# Fitting a helical minibinder to a response regulator surface

A protein surface that mixes exposed hydrocarbon with polar and charged groups poses an awkward chemical problem. A binder gains by covering the greasy side chains, but in doing so it can strip water from their polar neighbours, which then need new hydrogen-bond partners. Our example is a FixJ-like domain of a two-component response regulator from Methylobacteriaceae, approached by a 78-residue minibinder.

Target sequence: MSTPLPSPIYVVDDDPAVLQSLCFLLEGEGHRVEAFGSGACVLAAFPGPEPHYIVVDYVMPAMDGIEVFSRLRALDVRAPVVLMTGDPGVSVRRRAREIGLPLIEKPLAYEPLLAMLATGVVLSPNASP

Starting binder sequence: SEELKKKLKPLNKEEVIFEVFKFVNKLEKDDDATDDDFEEVIEFLKEYADILGSPMVSRLIEYVKKAKKKKKKKKKKQ

Backbone model:
Amino acid sequence: MSTPLPSPIYVVDDDPAVLQSLCFLLEGEGHRVEAFGSGACVLAAFPGPEPHYIVVDYVMPAMDGIEVFSRLRALDVRAPVVLMTGDPGVSVRRRAREIGLPLIEKPLAYEPLLAMLATGVVLSPNASP
Amino acid sequence: SEELKKKLKPLNKEEVIFEVFKFVNKLEKDDDATDDDFEEVIEFLKEYADILGSPMVSRLIEYVKKAKKKKKKKKKKQ
Repeated sequence: MSTPLPSPIYVVDDDPAVLQSLCFLLEGEGHRVEAFGSGACVLAAFPGPEPHYIVVDYVMPAMDGIEVFSRLRALDVRAPVVLMTGDPGVSVRRRAREIGLPLIEKPLAYEPLLAMLATGVVLSPNASP
Repeated sequence: SEELKKKLKPLNKEEVIFEVFKFVNKLEKDDDATDDDFEEVIEFLKEYADILGSPMVSRLIEYVKKAKKKKKKKKKKQ
């Protein structure tokens, strides 16, 4: 019953409804998803296997998504990262742009996220180079 | 509920899914919520099947049914 799977997508958000809805959407598209309730939780997964993608919420207690991104890069985690926010202000958009961190708006921006994930994910068991 | 319907009217598919999970989570935690509250969500989702796509709506309905069943088990244990 062992099936080789592509690297998972890590989703980081302290809001259970955001985690549930994003997992629901991504799993419906065939992705494997691992959910983390905080920045500290996702950072604790490293050093370790790199996920295919990391989707991180901006507003979280103790450690916001920009800080999570900075710490991931400091740990030499090279997985692509995208920042989520429910109500992006001008300041958040500017800060994300300055560090080259793509930003999507919850939940309106799931379609662009799915497009970004499709360019780097091989999910077919019959895929050939 | 009428509150859920009113909030969801201007939303796209993804926003609807998020708001459904959010609303169901509130029902799960609300001691005054009844089976009828969960059934209203299910009936709302059935009205959207032609727009959202049947497989996605079926998955959401199953989630709401699980949440309803889970809350019943919690009430029995209390």

All structures and outcomes here come from computer prediction, with nothing measured in a laboratory.

Much of the site lies on one target helix, which displays A17, V18, Q20, S21, F24 and L25. The acidic D15 sits in the loop before it, and P107 and Y110 lie alongside. The binder faces this surface with its helices 2 and 4. Each trial makes one or more substitutions in the template, meaning the best design so far, and is judged against it.

## The contact face and its supporting helices

Trial 1 makes E14L+I17Q+K22L+R59M, a combination predicted to be severely damaging. In the template, E14 on helix 2 rests against target L25 and Y110, I17 meets target S21, F24 and L25, and K22 only grazes target A17. On helix 4, R59 lies against target F24 and hydrogen bonds to its backbone. The variant cannot be placed reliably on the target, so its contacts are unknown. Glutamine would bring a polar amide into a largely greasy spot, and methionine cannot donate arginine's hydrogen bond, but no single substitution can be blamed.

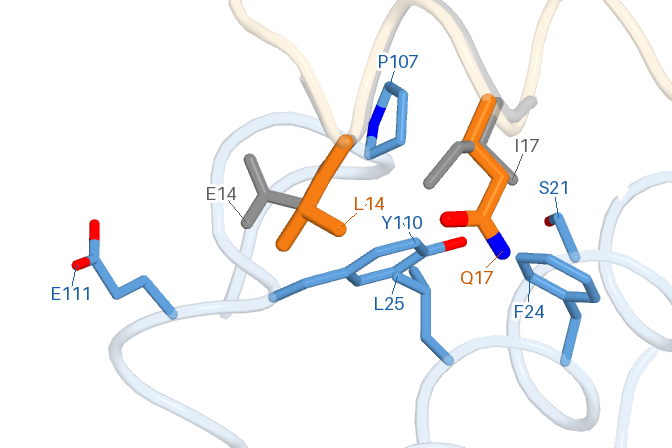
E14L and I17Q, with the variant laid onto the template's pose, showing old side chains in gray, new ones in orange and target S21, F24, L25, P107, Y110 and E111 in blue. These views use one predicted model apiece and draw its polar contacts as dashes; the text follows the consensus of the predictions, so the two can differ.

In trial 2, K46R is predicted to be tolerated, with essentially no change. Binder position 46 belongs to helix 3, and neither lysine nor arginine keeps up a contact with the target from there. Exchanging one long, positive side chain for another probably leaves the local chemistry much as it is. With nothing gained, the template keeps K46.

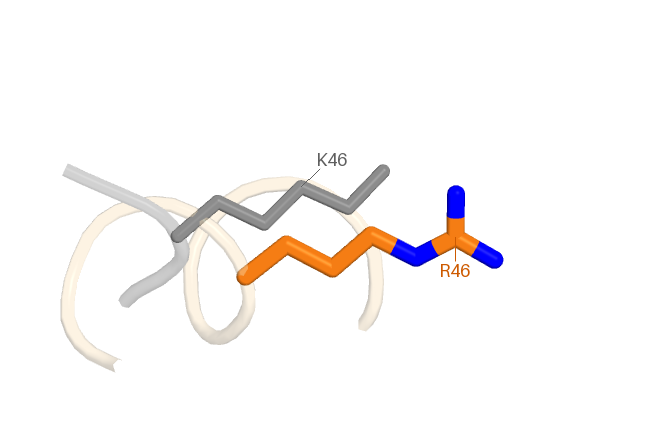
K46R on the binder, with no target residue near enough to be drawn.

Trial 3 introduces F18K+F21N+N25W+L60N, and the prediction is that it is very damaging. The template's F18 covers target A17, V18, S21 and P107, while its F21, one turn along helix 2, covers target Q20, S21 and F24. Binder N25 hydrogen bonds to target Q20, and binder L60 reaches from helix 4 to target F24. No trustworthy arrangement of the complex emerges afterwards. The set turns hydrophobic residues polar and replaces a small amide with a bulky ring, so it plausibly spoils the match between the two surfaces in several places.

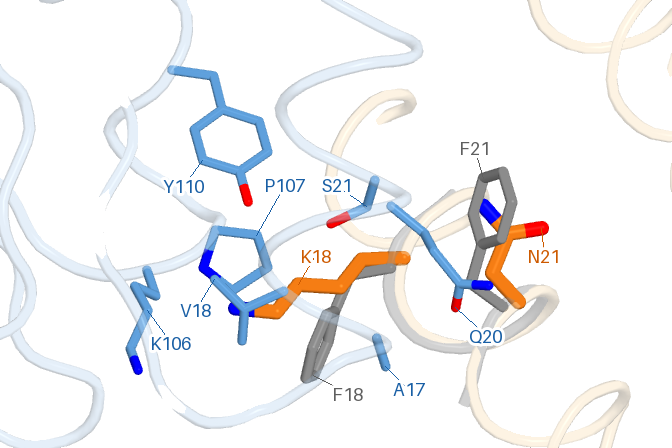
F18K and F21N, with the variant superimposed on the template's pose, beside target A17, V18, Q20, S21, K106, P107 and Y110.

For trial 4 the substitutions are E15D+I17T+F21L+Y63H, together predicted to be strongly damaging. Before the change, binder E15 on helix 2 touches target P107 and L108, binder I17 and F21 share target S21 and F24, and Y63 on helix 4 hydrogen bonds to target Q20. The variant's position is too uncertain for contacts to be read. Each exchange looks fairly mild, yet each makes a side chain smaller, and the combined loss of reach may leave the surfaces poorly fitted.

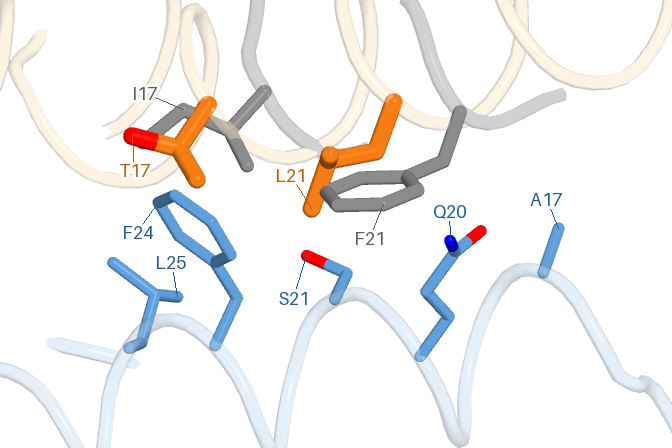
F21L and I17T with target A17, Q20, S21, F24 and L25.

## Helix 4 and target F24

Trial 5 tests R59V alone, which is predicted to be damaging. The binder's arginine does two jobs at target F24, lying against the residue and donating a hydrogen bond to its backbone. Valine is short, has no side-chain donor and is less comfortable in a helix. Any of these properties could contribute, and since the variant has no dependable placement, they cannot be told apart.

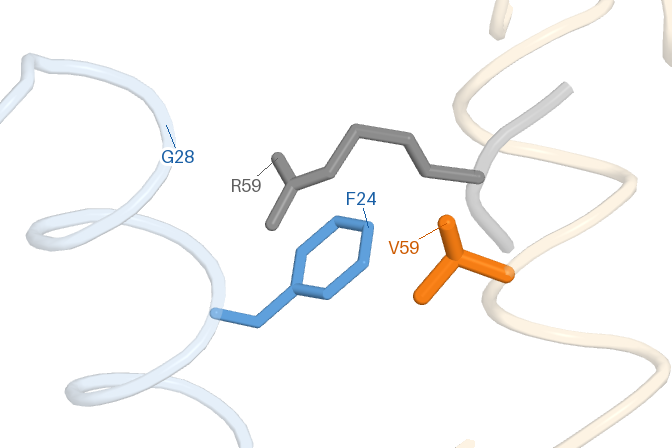
R59V with target F24 and G28.

The neighbouring substitution L60W, in trial 6, is predicted to be severely damaging. Leucine sits against target F24 in the template, whereas the tryptophan variant yields no credible docked arrangement. Both residues are hydrophobic, which points to size or shape as the likely difficulty. A broad, rigid indole may crowd target F24 or disturb the binder's own helices. Adding hydrophobic surface helps only where there is room for it.

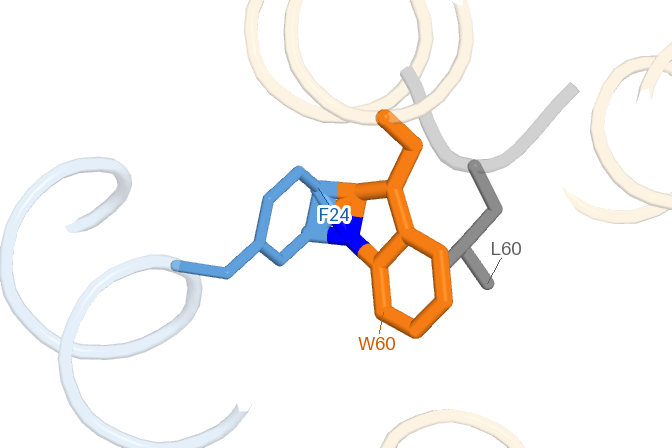
L60W with target F24.

Trial 7 combines E14Y+R59A+L60T+Y63R and is predicted to be highly damaging. It replaces the glutamate that meets target L25 and Y110, the arginine and leucine that meet target F24, and the tyrosine that hydrogen bonds to target Q20. Where the new side chains would lie is unresolved. Losing binder R59 is a reasonable suspect in view of trial 5, and threonine offers less hydrocarbon than leucine, but the individual effects are not separated. The starting design remains the template.

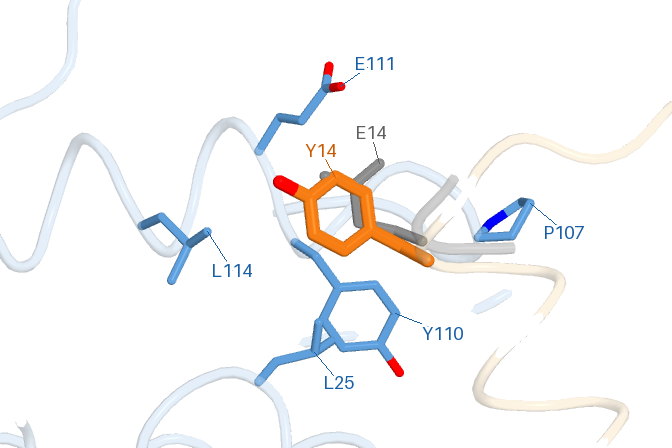
E14Y with target L25, P107, Y110, E111 and L114.

## Helix 2 and the surrounding scaffold

Trial 8 makes F18Y, and this substitution is predicted to be advantageous. The binder's phenylalanine contacts target A17, V18, S21 and P107. Tyrosine stays against A17 and V18, gives up the contacts with S21 and P107, and forms a hydrogen bond to target D15. The likely benefit is that one side chain now serves both kinds of surface, with a ring for the small hydrophobic residues and a hydroxyl for the aspartate beside them. Y18 becomes part of the template.

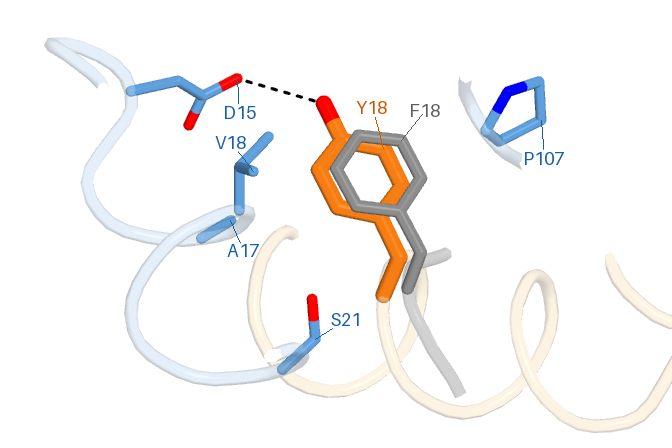
F18Y with target D15, A17, V18, S21 and P107.

In trial 9, K74A is predicted to be tolerated, making no appreciable difference. This position lies in the lysine-rich end of the binder's helix 4, and neither residue has a persistent contact with the target. Alanine suits a helix, and one charge fewer in this stretch appears to matter little. The substitution is not carried forward.

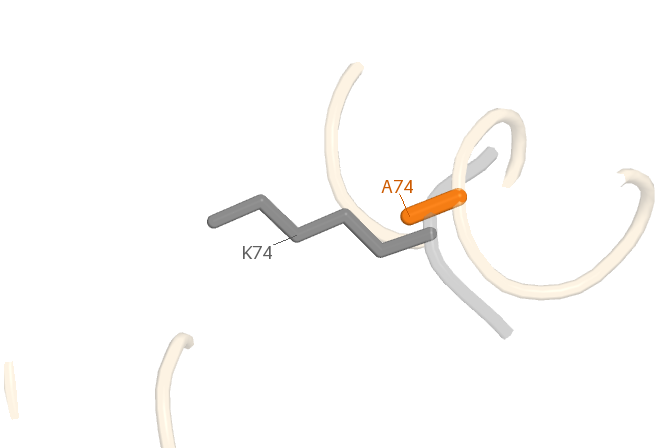
K74A on the binder, with no target residue within drawing range.

I51V, the substitution in trial 10, is also predicted to be tolerated, leaving the design about level with the template. It removes a single carbon from a side chain on the binder's helix 3, which does not engage the target steadily before or after. The scaffold presumably absorbs so small a change, and the template retains I51.

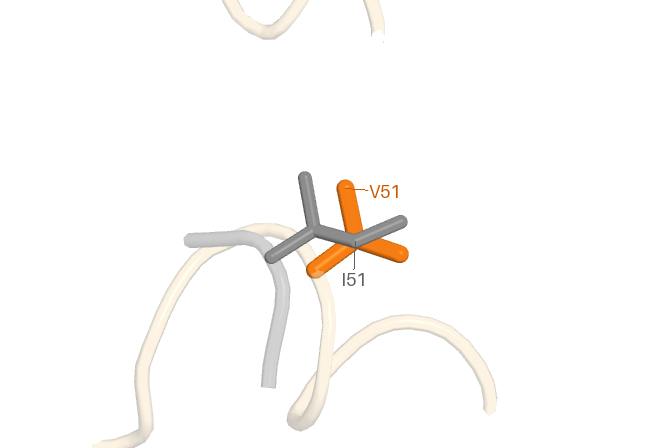
I51V on the binder, too far from the target for any of its residues to appear.

Trial 11 takes I17T by itself, with a result predicted to be damaging. Threonine touches the same target residues as isoleucine, namely S21, F24 and L25, and binder M56 even gains a contact with target L25. Keeping the same neighbours, however, does not guarantee an equally good interaction. Threonine is smaller and carries a hydroxyl, so it probably covers the target's phenylalanine and leucine less well while partly burying a polar group. I17 stays.

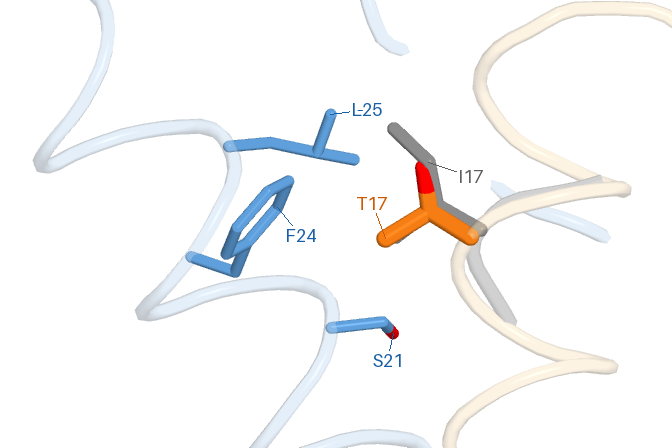
I17T with target S21, F24 and L25.

Trial 12 applies E14R+E15R+F21Y+Y63F, and the set is predicted to be damaging. Binder E14 lies near the like charge of target E111, and R14 turns that into a salt bridge while still touching target L25 and Y110. Binder R15 keeps the glutamate's contact with target P107, and Y21 meets target A17, Q20, S21 and F24, as F21 does in the present template. Binder F63, lacking a hydroxyl, loses the hydrogen bond to target Q20 and scarcely reaches it. The binder also shifts on the target. The lost bond, the added hydroxyl at position 21 or the shift could each be costly, and an attractive new salt bridge is not enough to rescue the set.

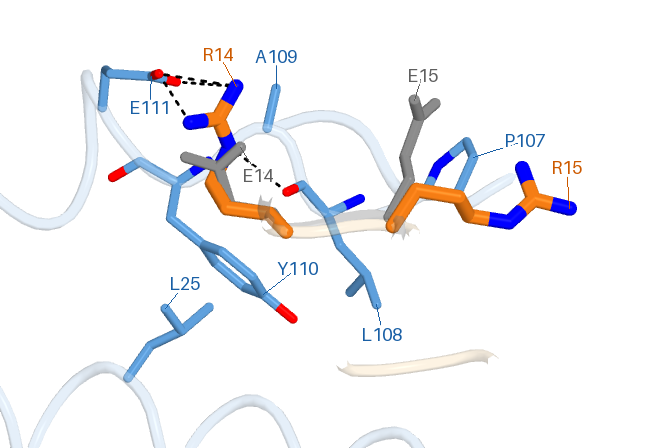
E14R and E15R with target L25, P107, L108, A109, Y110 and E111.

## The side chains around target Q20 and F24

Trial 13 introduces M56N on helix 4, a change predicted to be advantageous. Methionine and asparagine both lie against target F24, and no new hydrogen bond to the target appears, so the contacts do not explain the gain. One possibility is that a shorter side chain fits more easily here and has less flexibility to lose. The template now carries Y18 and N56.

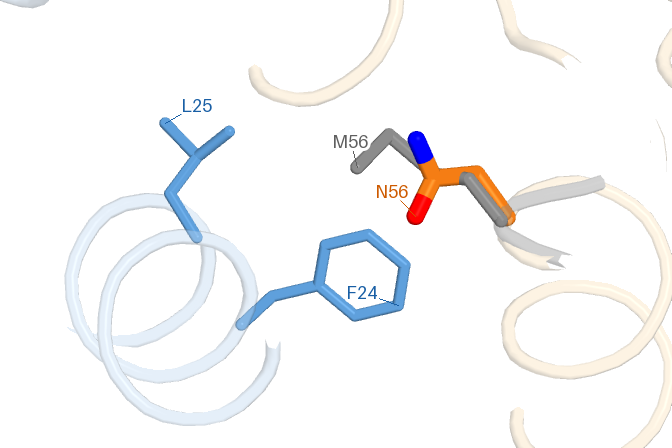
M56N with target F24 and L25.

In trial 14, I17V+N25Y+R59H+L60Y is predicted to be severely damaging. The template uses I17 against target S21, F24 and L25, N25 to hydrogen bond to target Q20, and R59 and L60 to hold target F24. The variant has no well-defined position on the target. Tyrosine at binder position 60 recalls the bulky tryptophan of trial 6, and histidine may be too short to reproduce arginine's backbone hydrogen bond, although the changes on helix 2 may contribute as well.

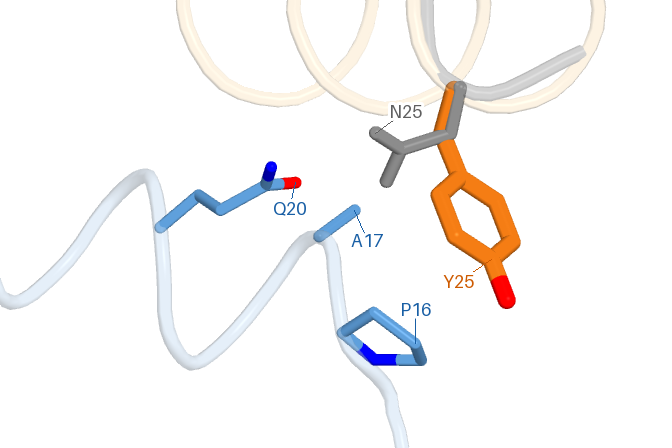
N25Y, with the variant overlaid on the template's pose, near target P16, A17 and Q20.

Trial 15 makes N56K, which is predicted to be damaging. Lysine still touches target F24, but elsewhere binder E14 loses its contact with target L25. Methionine and lysine are both long and flexible, and both fare worse than asparagine, which suggests a preference for a compact residue. Lysine also puts a positive charge about one turn from binder R59, which could add a penalty. The template keeps N56.

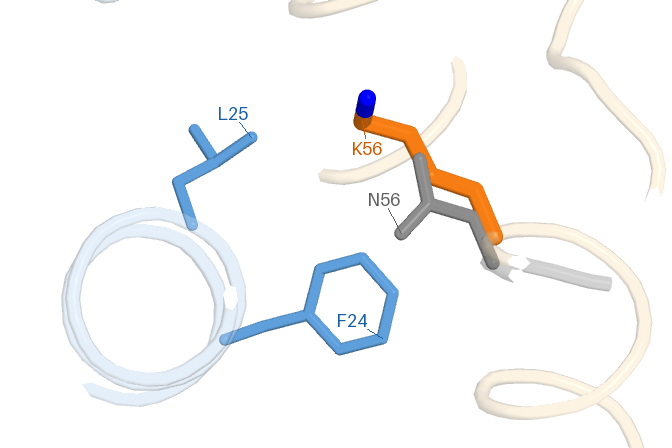
N56K with target F24 and L25.

F21L stands alone in trial 16 and is predicted to be very damaging. The binder's phenylalanine spans target A17, Q20, S21 and F24. Leucine retains Q20, S21 and F24 but no longer reaches A17, and a new contact between binder Y18 and target S21 does not make up the difference. So large an effect from a modest change in neighbours suggests that the broad, flat ring fits along the target helix in a way that a branched aliphatic chain cannot.

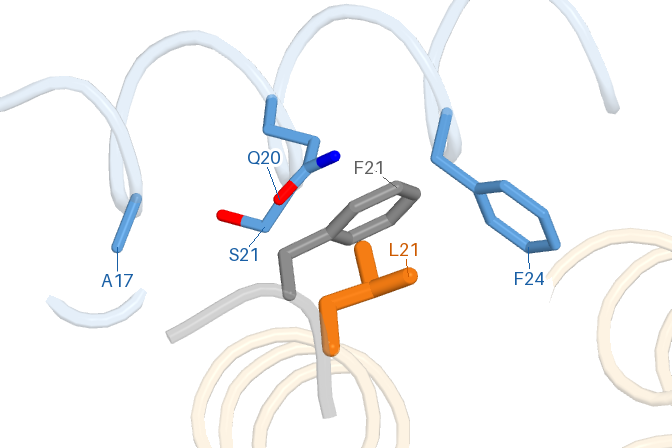
F21L with target A17, Q20, S21 and F24.

Trial 17 brings together E15L+I17P+F21L+Y63P, predicted to be strongly damaging. In the template, E15 touches target P107, I17 and F21 cover the target helix, and Y63 hydrogen bonds to target Q20. No reliable complex is obtained for the variant. F21L is already very costly alone, and here it comes with a proline in each contact helix. Proline lacks the backbone NH that helical hydrogen bonding uses, so the fold itself may suffer.

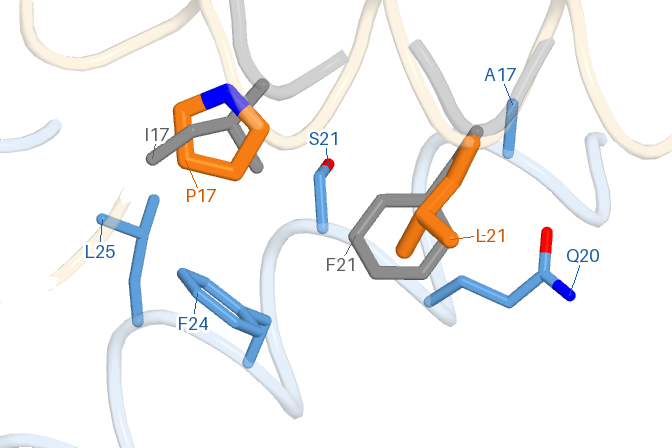
F21L and I17P, with the variant placed in the template's pose, against target A17, Q20, S21, F24 and L25.

## The rim and the outer surface

In trial 18, K77A is predicted to be tolerated, with a neutral outcome. The residue sits near the binder's C terminus on helix 4, where neither lysine nor alanine makes lasting contact with the target. As at position 74, an individual lysine seems dispensable, and the template is left unchanged.

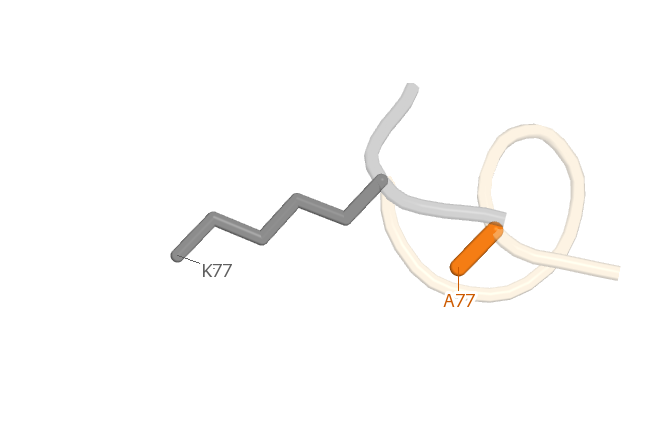
K77A on the binder, with no target residue close enough to show.

Trial 19 makes N12S+K26R+P55R+E62K, and the combination is predicted to be advantageous. Binder position 12 is in a loop, 26 is on helix 2, and 55 and 62 are on helix 4. None of the old residues is in steady contact with the target, and among the new ones only R55 brushes it, at G28. Direct contacts therefore explain little. The added positive charge might suit a target with acidic residues near the site, or removing proline might adjust helix 4, but no single substitution can be credited. All four are carried forward.

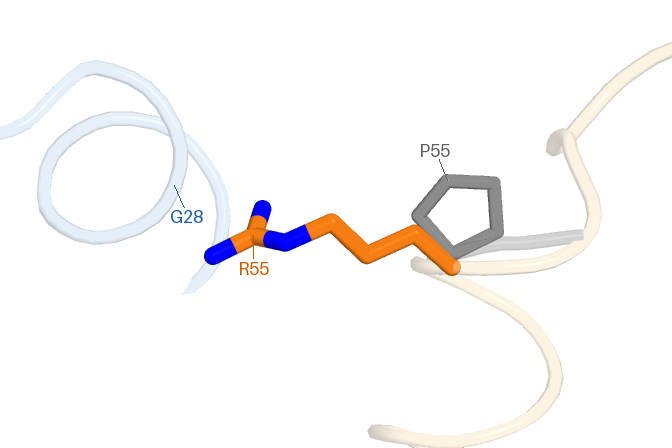
P55R with target G28.

## The assembled interface

The best design overall is the product of trial 19. It differs from the start by N12S+F18Y+K26R+P55R+M56N+E62K, is predicted to be far better than the starting design, and has a confidently modelled interface.

Final binder sequence: SEELKKKLKPLSKEEVIYEVFKFVNRLEKDDDATDDDFEEVIEFLKEYADILGSRNVSRLIKYVKKAKKKKKKKKKKQ

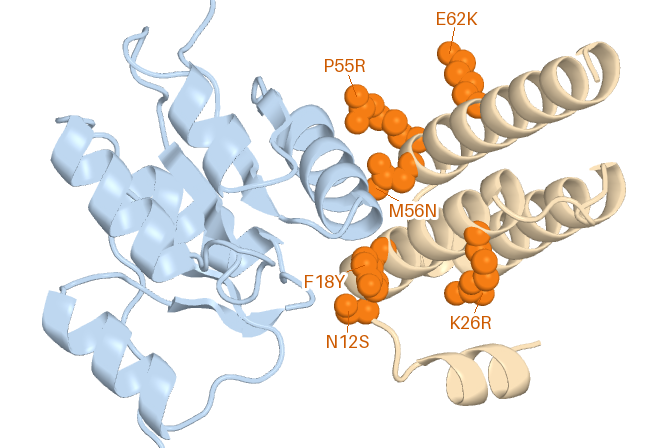
The whole final complex, with the target in pale blue, the binder in pale orange and the side chains that differ from the start as orange spheres.

## What this target wants from a binder

The predictions favor close hydrophobic coverage of the target helix, bordered by hydrogen bonds. On the binder's helix 2, that means isoleucine at 17 against target S21, F24 and L25, phenylalanine at 21 across target A17, Q20, S21 and F24, and tyrosine at 18 to cover target A17 and V18 while bonding to D15. On helix 4, target F24 is best served by a compact asparagine at 56, an arginine at 59 that reaches its backbone, and a moderately sized leucine at 60. Single substitutions support each of these choices.

The modelled interface also has binder N25 and Y63 hydrogen bonding to target Q20, binder E14 against target L25 and Y110, and binder K22 against target A17. These are sensible to retain, though they are changed only in groups. The same caution applies to the favored peripheral set of S12, R26, R55 and K62.

In the binder, the predictions argue against a smaller polar residue at 17, leucine in place of the ring at 21, long side chains at 56, loss of the arginine at 59 and a bulky aromatic at 60. Prolines in the middle of the contact helices are probably best avoided too, while small changes at 46, 51, 74 and 77 are expected to do little either way.